User: The target is a GRAM domain-containing protein from Actinomycetes: MNNGDHVVLRAMANLWRGAESVGGRLTLTDQHLSFRAHALNLQTAPLDIPVGQIVGTRKYRNMGFVPNGLAVLTRDGVEYRFVVRKRDRWIERLAELTS

The starting minibinder is: NKELTEKEEREMVRFAKNFIDIIEKFFHDDDEEKEKKNEEKRKELKEIRELIRLAREAIEKKNFRALLEILQRLFKKVEKVLKKRGDDDDDEDQ

Co-folded model of the target and the binder:
Amino acid sequence: MNNGDHVVLRAMANLWRGAESVGGRLTLTDQHLSFRAHALNLQTAPLDIPVGQIVGTRKYRNMGFVPNGLAVLTRDGVEYRFVVRKRDRWIERLAELTS
Amino acid sequence: NKELTEKEEREMVRFAKNFIDIIEKFFHDDDEEKEKKNEEKRKELKEIRELIRLAREAIEKKNFRALLEILQRLFKKVEKVLKKRGDDDDDEDQ
């Protein structure tokens, strides 16, 4: 029915933009995975990924050893690399919404 | 090569900024929850935060020798904390 605005998870996170890690907030709703940068600049446009566009996730280690990397792969072949704690929780919720 | 080129200096700064930001965020929420329960953890987190502050200062002053030393100390300290926790992913499941 009307589930699109319900927040499932929200946490502080980073999004990798090339060689730079941009700090912000990652929010999962029933409809979107959204990233909003804390810093206001023209290079950090809002990111909204419809959950229907998400085809997979994977864990990665930042700098080779910090276990807080979560990559999200979309249908168009783009991989968004996030830095977030409690990655298993995000993976579980994303799998629930995309299965 | 004994001296850093400008490109190498820029890459070191980029790496350092990313490294300290990632570390800072990884430990941020632990502060609020665990400070009351574990004095040893509080001291370790305080040291990590101080090293991050010093690293940022070294970046600002373009003191690359100090920055390298601070990053090495920070890496070793974080590695020790992660090994002590025994958790490869995070500490939520404890």
């Amino acid at each position: 029915m009307n589930n699109g605005d319900h927040v499932v998870l929200r946490a502080m996170a980073n999004l990798w933009r090339g060689a730079e890690s941009v700090g912000g907030r990652l929010t999962l709703t029933d409809q979107h995975l959204s990233f909003r940068a804390h810093a206001l600049n023209l290079q950090t446009a809002p990111l909204d990924i419809p959950v229907g566009q998400i085809v997979g996730t994977r864990k990665y280690r930042n700098m080779g050893f910090v276990p807080n990397g979560l990559a999200v792969l979309t249908r168009d072949g783009v991989e968004y690399r996030f830095v977030v704690r409690k990655r298993d929780r995000w993976i579980e919720r994303l799998a629930e919404l995309t299965s | 090569n004994k001296e850093l080129t400008e490109k190498e200096e820029r890459e070191m700064v980029r790496f350092a900024k990313n490294f300290i930001d990632i570390i800072e965020k990884f430990f941020h929420d632990d502060d609020e929850e665990k400070e009351k329960k574990n004095e040893e953890k509080r001291k370790e987190l305080k040291e990590i935060r101080e090293l991050i502050r010093l690293a940022r200062e070294a970046i600002e002053k373009k003191n690359f020798r100090a920055l390298l030393e601070i990053l090495q100390r920070l890496f070793k300290k974080v590695e020790k904390v992660l090994k002590k926790r025994g958790d490869d992913d995070d500490d939520e499941d404890q």

Expert: All structures and outcomes here are computed predictions, with no experimental test behind them.

User: What's the verdict on F26W + V78T + D88Y?

Expert: Unfavourable, with weaker predicted binding. The mutations sit in the binder's helix 1, helix 4 and a loop, respectively. Neither this candidate nor the starting design docks reliably, so contacts can't explain the decline.

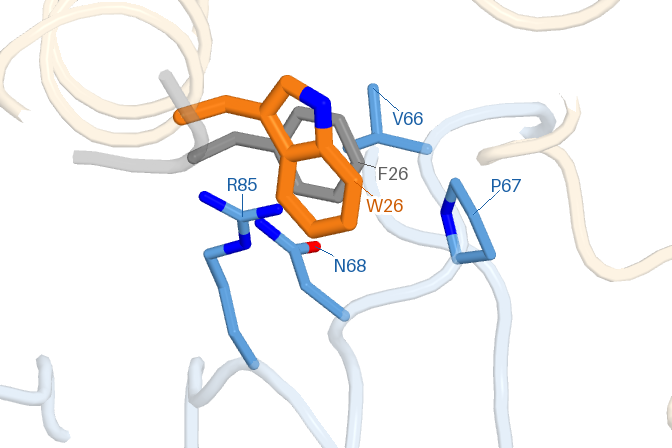
F26W, with the old side chain gray, the new one orange, and target Val66, Pro67, Asn68 and Arg85 blue. Here and below, any dashes link polar atoms that lie close in one sampled model; some don't hold up in repeat predictions, and the text doesn't count them.

User: Summarise the binding consequence of N18R + E92N.

Expert: Reduced binding is predicted. Helix 1 gains a positive charge and a binder loop loses a negative one, but there is still no trustworthy complex to interpret.

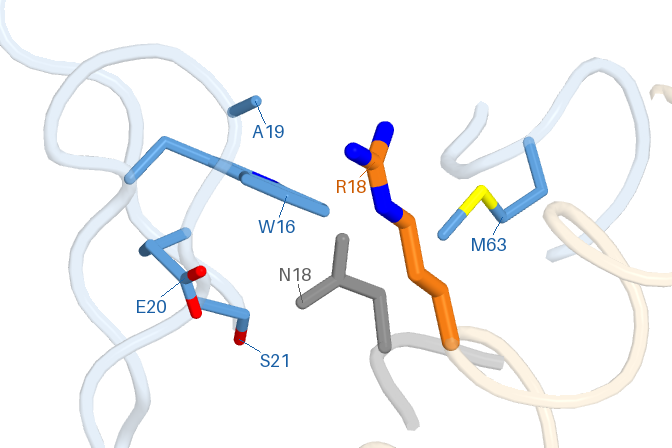
N18R, with target Trp16, Ala19, Glu20, Ser21 and Met63.

User: True or false: compared with the incumbent, F19K + D90Y + E92D changes binding very little.

Expert: False; predicted binding deteriorates. A charge replaces an aromatic ring on helix 1, alongside two loop mutations. The binder's placement remains uncertain, and so does the cause.

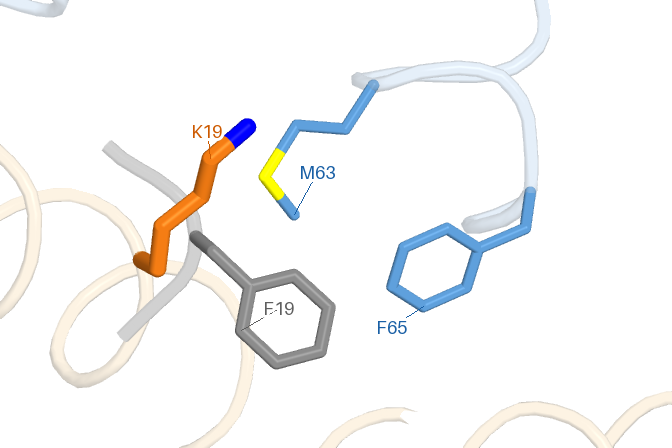
F19K, with target Met63 and Phe65.

User: I only have budget for candidates that improve binding. Does D89P qualify?

Expert: It doesn't; modelled binding is flat. Swapping a loop aspartate for rigid proline leaves the docking unresolved, and the starting design remains the incumbent.

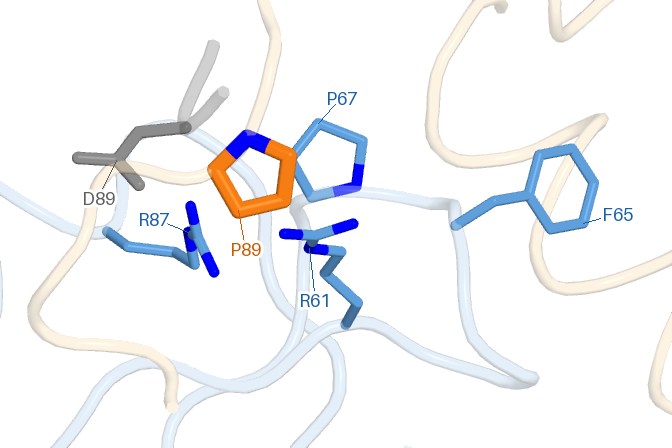
D89P, with the old binder laid onto the new pose, and target Arg61, Phe65, Pro67 and Arg87.

User: Would you keep F26H + E79K or drop it?

Expert: Keep it; predicted binding improves, making this the incumbent. A credible complex now appears. On helix 1, binder His26 rests against target Val66 and Pro67, and its backbone hydrogen-bonds to target Arg85. On helix 4, binder Lys79 meets target Phe65. Histidine's flat ring and lysine's hydrocarbon stem plausibly suit this nonpolar patch, though neither mutation can be credited alone.

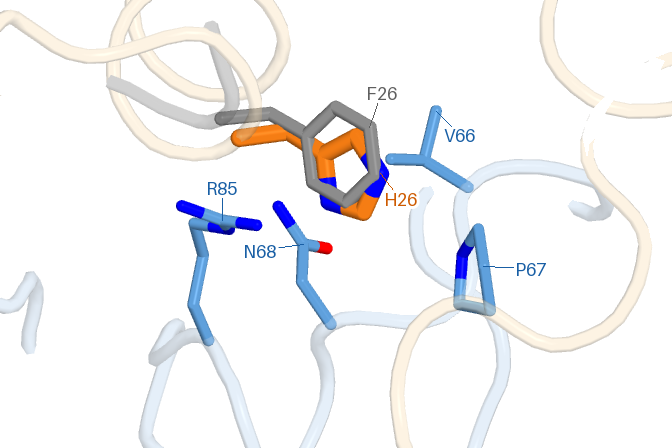
F26H, with target Val66, Pro67, Asn68 and Arg85.

User: What's the verdict on D31P + D93N?

Expert: Neutral. Predicted binding is about the same, so the incumbent stays. In the binder's loops, Pro31 gives up aspartate's salt bridge to target Arg85, while the previously free position 93 just grazes target Lys59. That bridge seems dispensable.

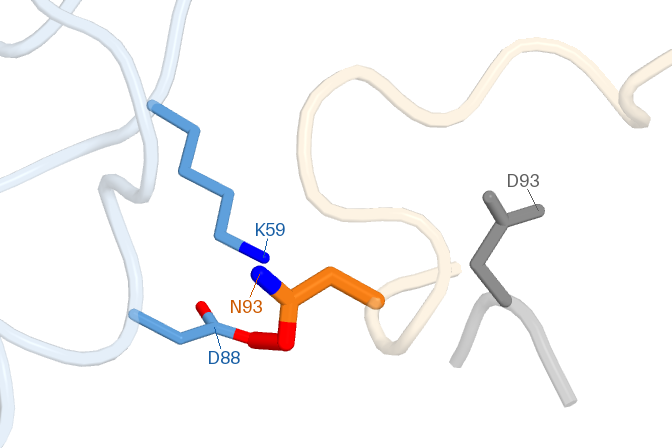
D93N, with the old binder overlaid on the new pose, and target Lys59 and Asp88.

User: Summarise what K25R does to binding.

Expert: Enhanced binding is predicted, and this becomes the incumbent. Like the lysine before it, Arg25 on helix 1 lies against target Met12, Ala13 and Val83 and hydrogen-bonds to target Asn14, so local contacts don't explain the gain. Elsewhere, binder Asp89 is no longer close to target Asp88, which may ease repulsion.

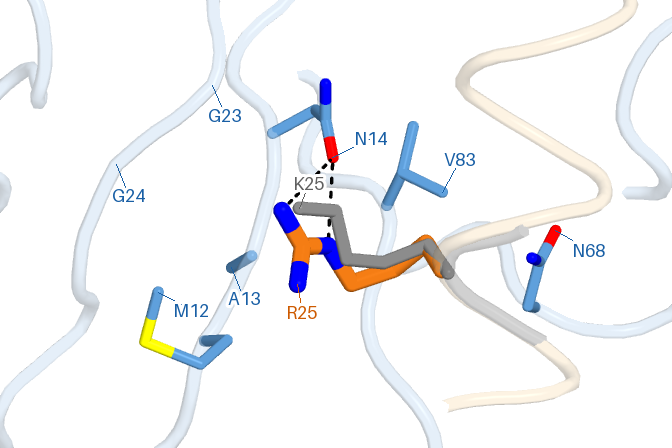
K25R, with target Met12, Ala13, Asn14 and Val83.

User: True or false: E92D changes the incumbent's binding very little.

Expert: True, as modelled, so it isn't adopted. The binder's loop residue Glu92 forms a salt bridge with target Arg61, which the shorter aspartate loses. Water competes well for exposed charges, perhaps explaining why this costs so little.

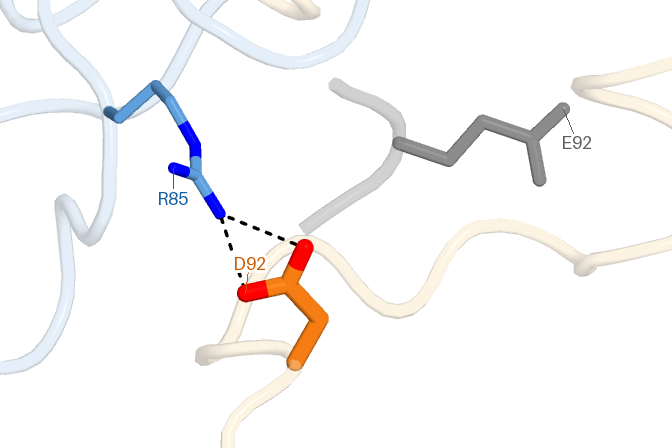
E92D, with the old binder superimposed on the new pose, and target Arg85.

User: My budget covers only improved binding. Does Q94M qualify?

Expert: It doesn't; computed binding is flat. Neither glutamine nor methionine makes lasting contact with the target from the binder's tail end.

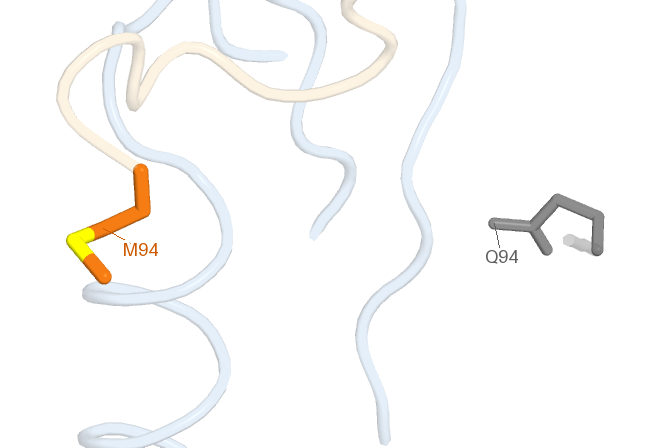
Q94M, with the old binder laid onto the new pose and no target residue near enough to draw.

User: Would you keep or drop N18D + D21T + E92K?

Expert: Drop it; predicted binding suffers. On helix 1, Asn18 leans on target Trp16 and hydrogen-bonds to the backbone of target Ala19 and Ser21. Asp18 keeps only the packing, perhaps because its side chain cannot donate hydrogen bonds. Binder Thr21 packs against target Asn14, which Asp21 only brushes, and binder Lys92 loses the bridge to target Arg61. The missing hydrogen bonds are a plausible cause, but aren't isolated here.

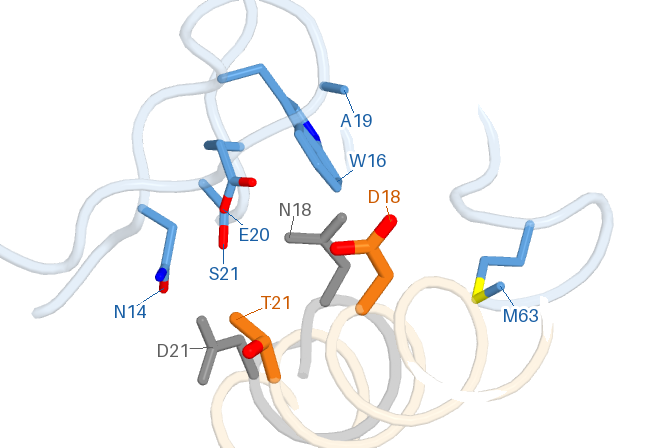
N18D + D21T, with target Asn14, Trp16, Ala19 and Ser21.

User: What's the verdict on H26T?

Expert: Unfavourable, with weaker binding expected. Binder Thr26 gains a hydrogen bond to target Asn68 but loses the contacts with target Val66, Pro67 and Arg85. A small, branched side chain apparently cannot cover this patch as histidine does.

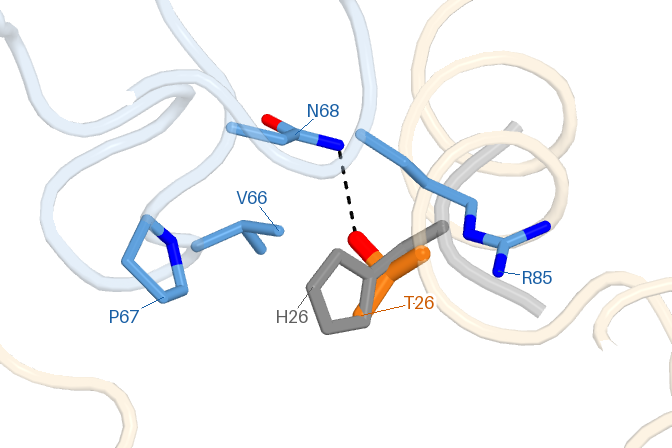
H26T, with target Val66, Pro67, Asn68 and Arg85.

User: Summarise the binding consequence of Q94N.

Expert: Essentially unaltered binding is predicted, so the incumbent stands. The binder's last residue stays clear of the target with either amide. Binder Lys79 regains contact with target Phe65, without evident benefit.

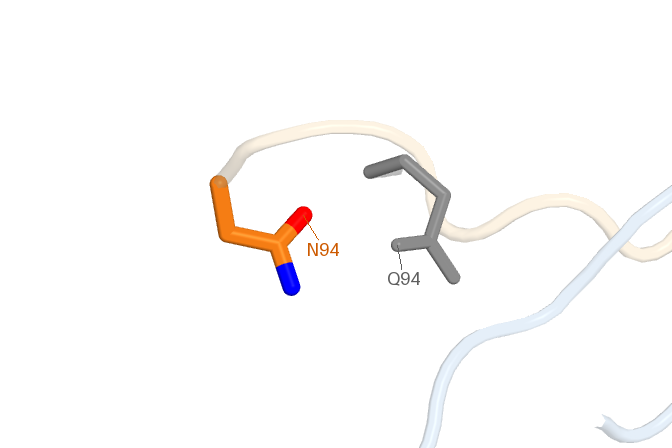
Q94N, with the old binder overlaid on the new pose and no target residue within drawing range.

User: True or false: against the incumbent, N18I + E92D changes binding very little.

Expert: False; modelled binding deteriorates. Binder Ile18 still touches target Trp16 but cannot hydrogen-bond to the backbone of Ala19 and Ser21, and binder Asp92 again loses its bridge. Since E92D alone is neutral, N18I is the likely cause, suggesting that packing alone cannot replace asparagine's amide.

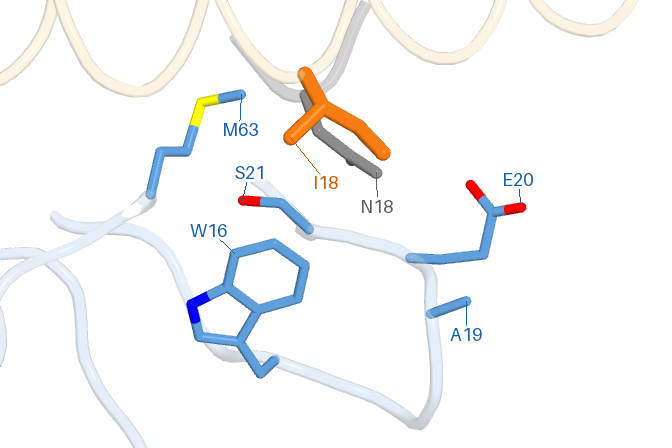
N18I, with target Trp16, Ala19 and Ser21.

User: I can fund only better binding. Does D21Y + H28I + D93L qualify?

Expert: It doesn't; predicted binding falls sharply. Binder Tyr21, like the aspartate, only skims target Asn14 and Ser21. In the binder's loops, Ile28 loses histidine's faint touch on target Met12, and position 93 stays unengaged. These small contact changes don't explain so large a drop.

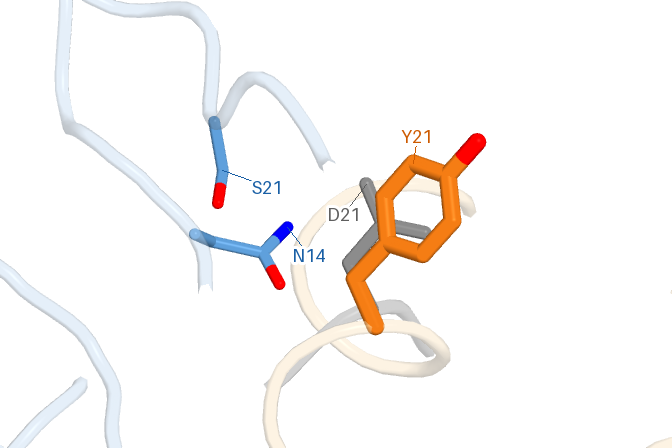
D21Y, with target Asn14 and Ser21.

User: Would you keep R25I + L82I + Q94N or drop it?

Expert: Keep it; computed binding improves, and all three mutations enter the incumbent. Binder Ile25 retains target Met12, Ala13 and Val83 and adds Val84, a nonpolar group that plausibly suits it. Arginine's hydrogen bond to target Asn14 goes, but binder Asp21 now supplies one, while binder His28 and Lys79 settle against target Met12 and Phe65, respectively. On helix 4, Ile82 covers target Phe65, Val66 and Pro67 just as leucine does. Binder Asn94 remains free and is neutral alone, so the gain probably comes from one or both isoleucines.

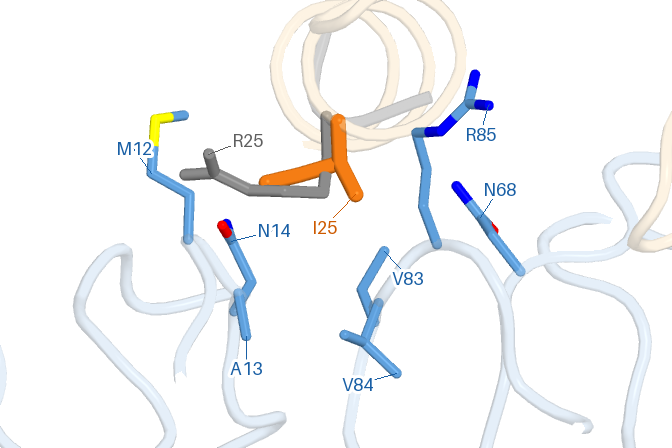
R25I, with target Met12, Ala13, Asn14, Val83 and Val84.

User: What's the verdict on I22T?

Expert: Unfavourable, with weaker predicted binding. Ile22 on helix 1 nestles among target Trp16, Asn62, Met63 and Val66, its backbone hydrogen-bonded to target Asn68. Threonine loses Trp16 and Met63, probably being too small and polar to fill the site. Binder Asp21 also loses its bond to target Asn14, which binder Ile25 now touches.

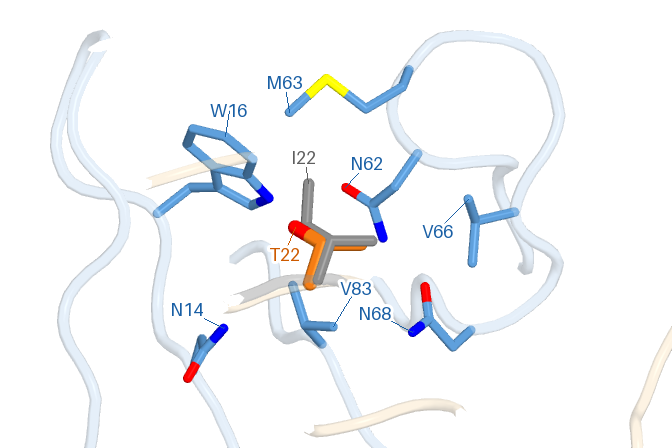
I22T, with target Trp16, Asn62, Met63, Val66 and Asn68.

User: Summarise what I22E does to binding.

Expert: Greatly reduced binding is predicted. Isoleucine's snug fit gives way to a complex with no dependable arrangement. Burying a charge among largely nonpolar target side chains is probably too costly.

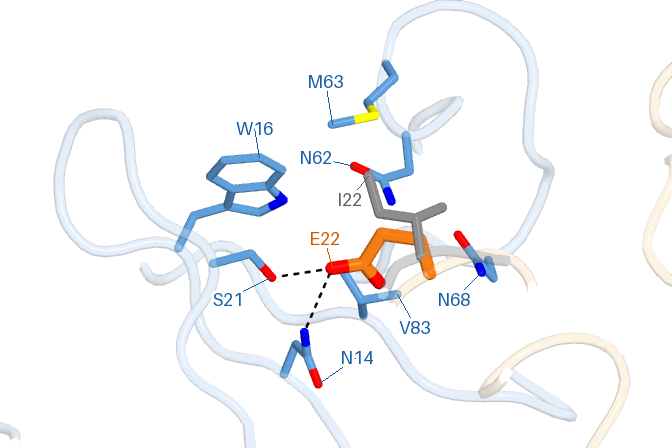
I22E, with target Trp16, Asn62, Met63 and Asn68.

User: Which design is best overall?

Expert: The incumbent carrying K25I + F26H + E79K + L82I + Q94N relative to the start, with far better predicted binding: NKELTEKEEREMVRFAKNFIDIIEIHFHDDDEEKEKKNEEKRKELKEIRELIRLAREAIEKKNFRALLEILQRLFKKVKKVIKKRGDDDDDEDN

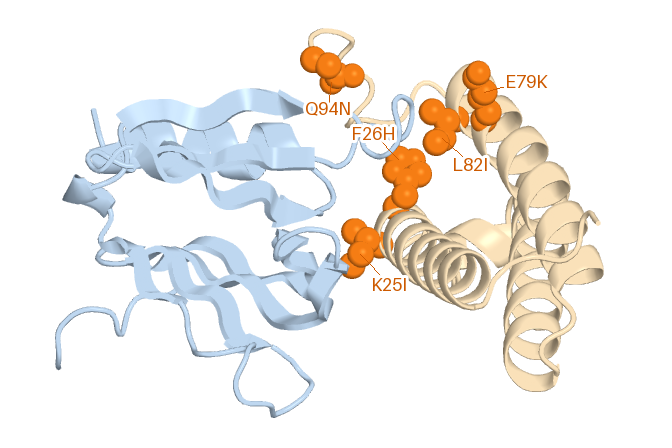
The whole final complex, with the target pale blue, the binder pale orange and side chains that differ from the start as orange spheres.

User: What does this target want from a binder?

Expert: The predictions favour nonpolar packing edged with hydrogen bonds. On binder helix 1, the best-supported choices are a hydrophobic Ile22 against target Trp16, Met63 and Val66, an Asn18 amide bonding to the target backbone at Ala19 and Ser21, and His26 over target Val66 and Pro67. At binder position 25, arginine beats lysine, and the best design uses isoleucine against target Met12, Ala13, Val83 and Val84.

Binder Phe19, Phe75, Val78, Lys79 and Ile82 surround target Phe65, suggesting a need for nonpolar surface there, though none is mutated alone.

The predictions disfavour threonine and especially glutamate at binder position 22, threonine at 26, and probably any loss of the amide's bonds at 18. Changing the binder's last residue or preserving its loop salt bridges to target Arg61 and Arg85 appears to offer little.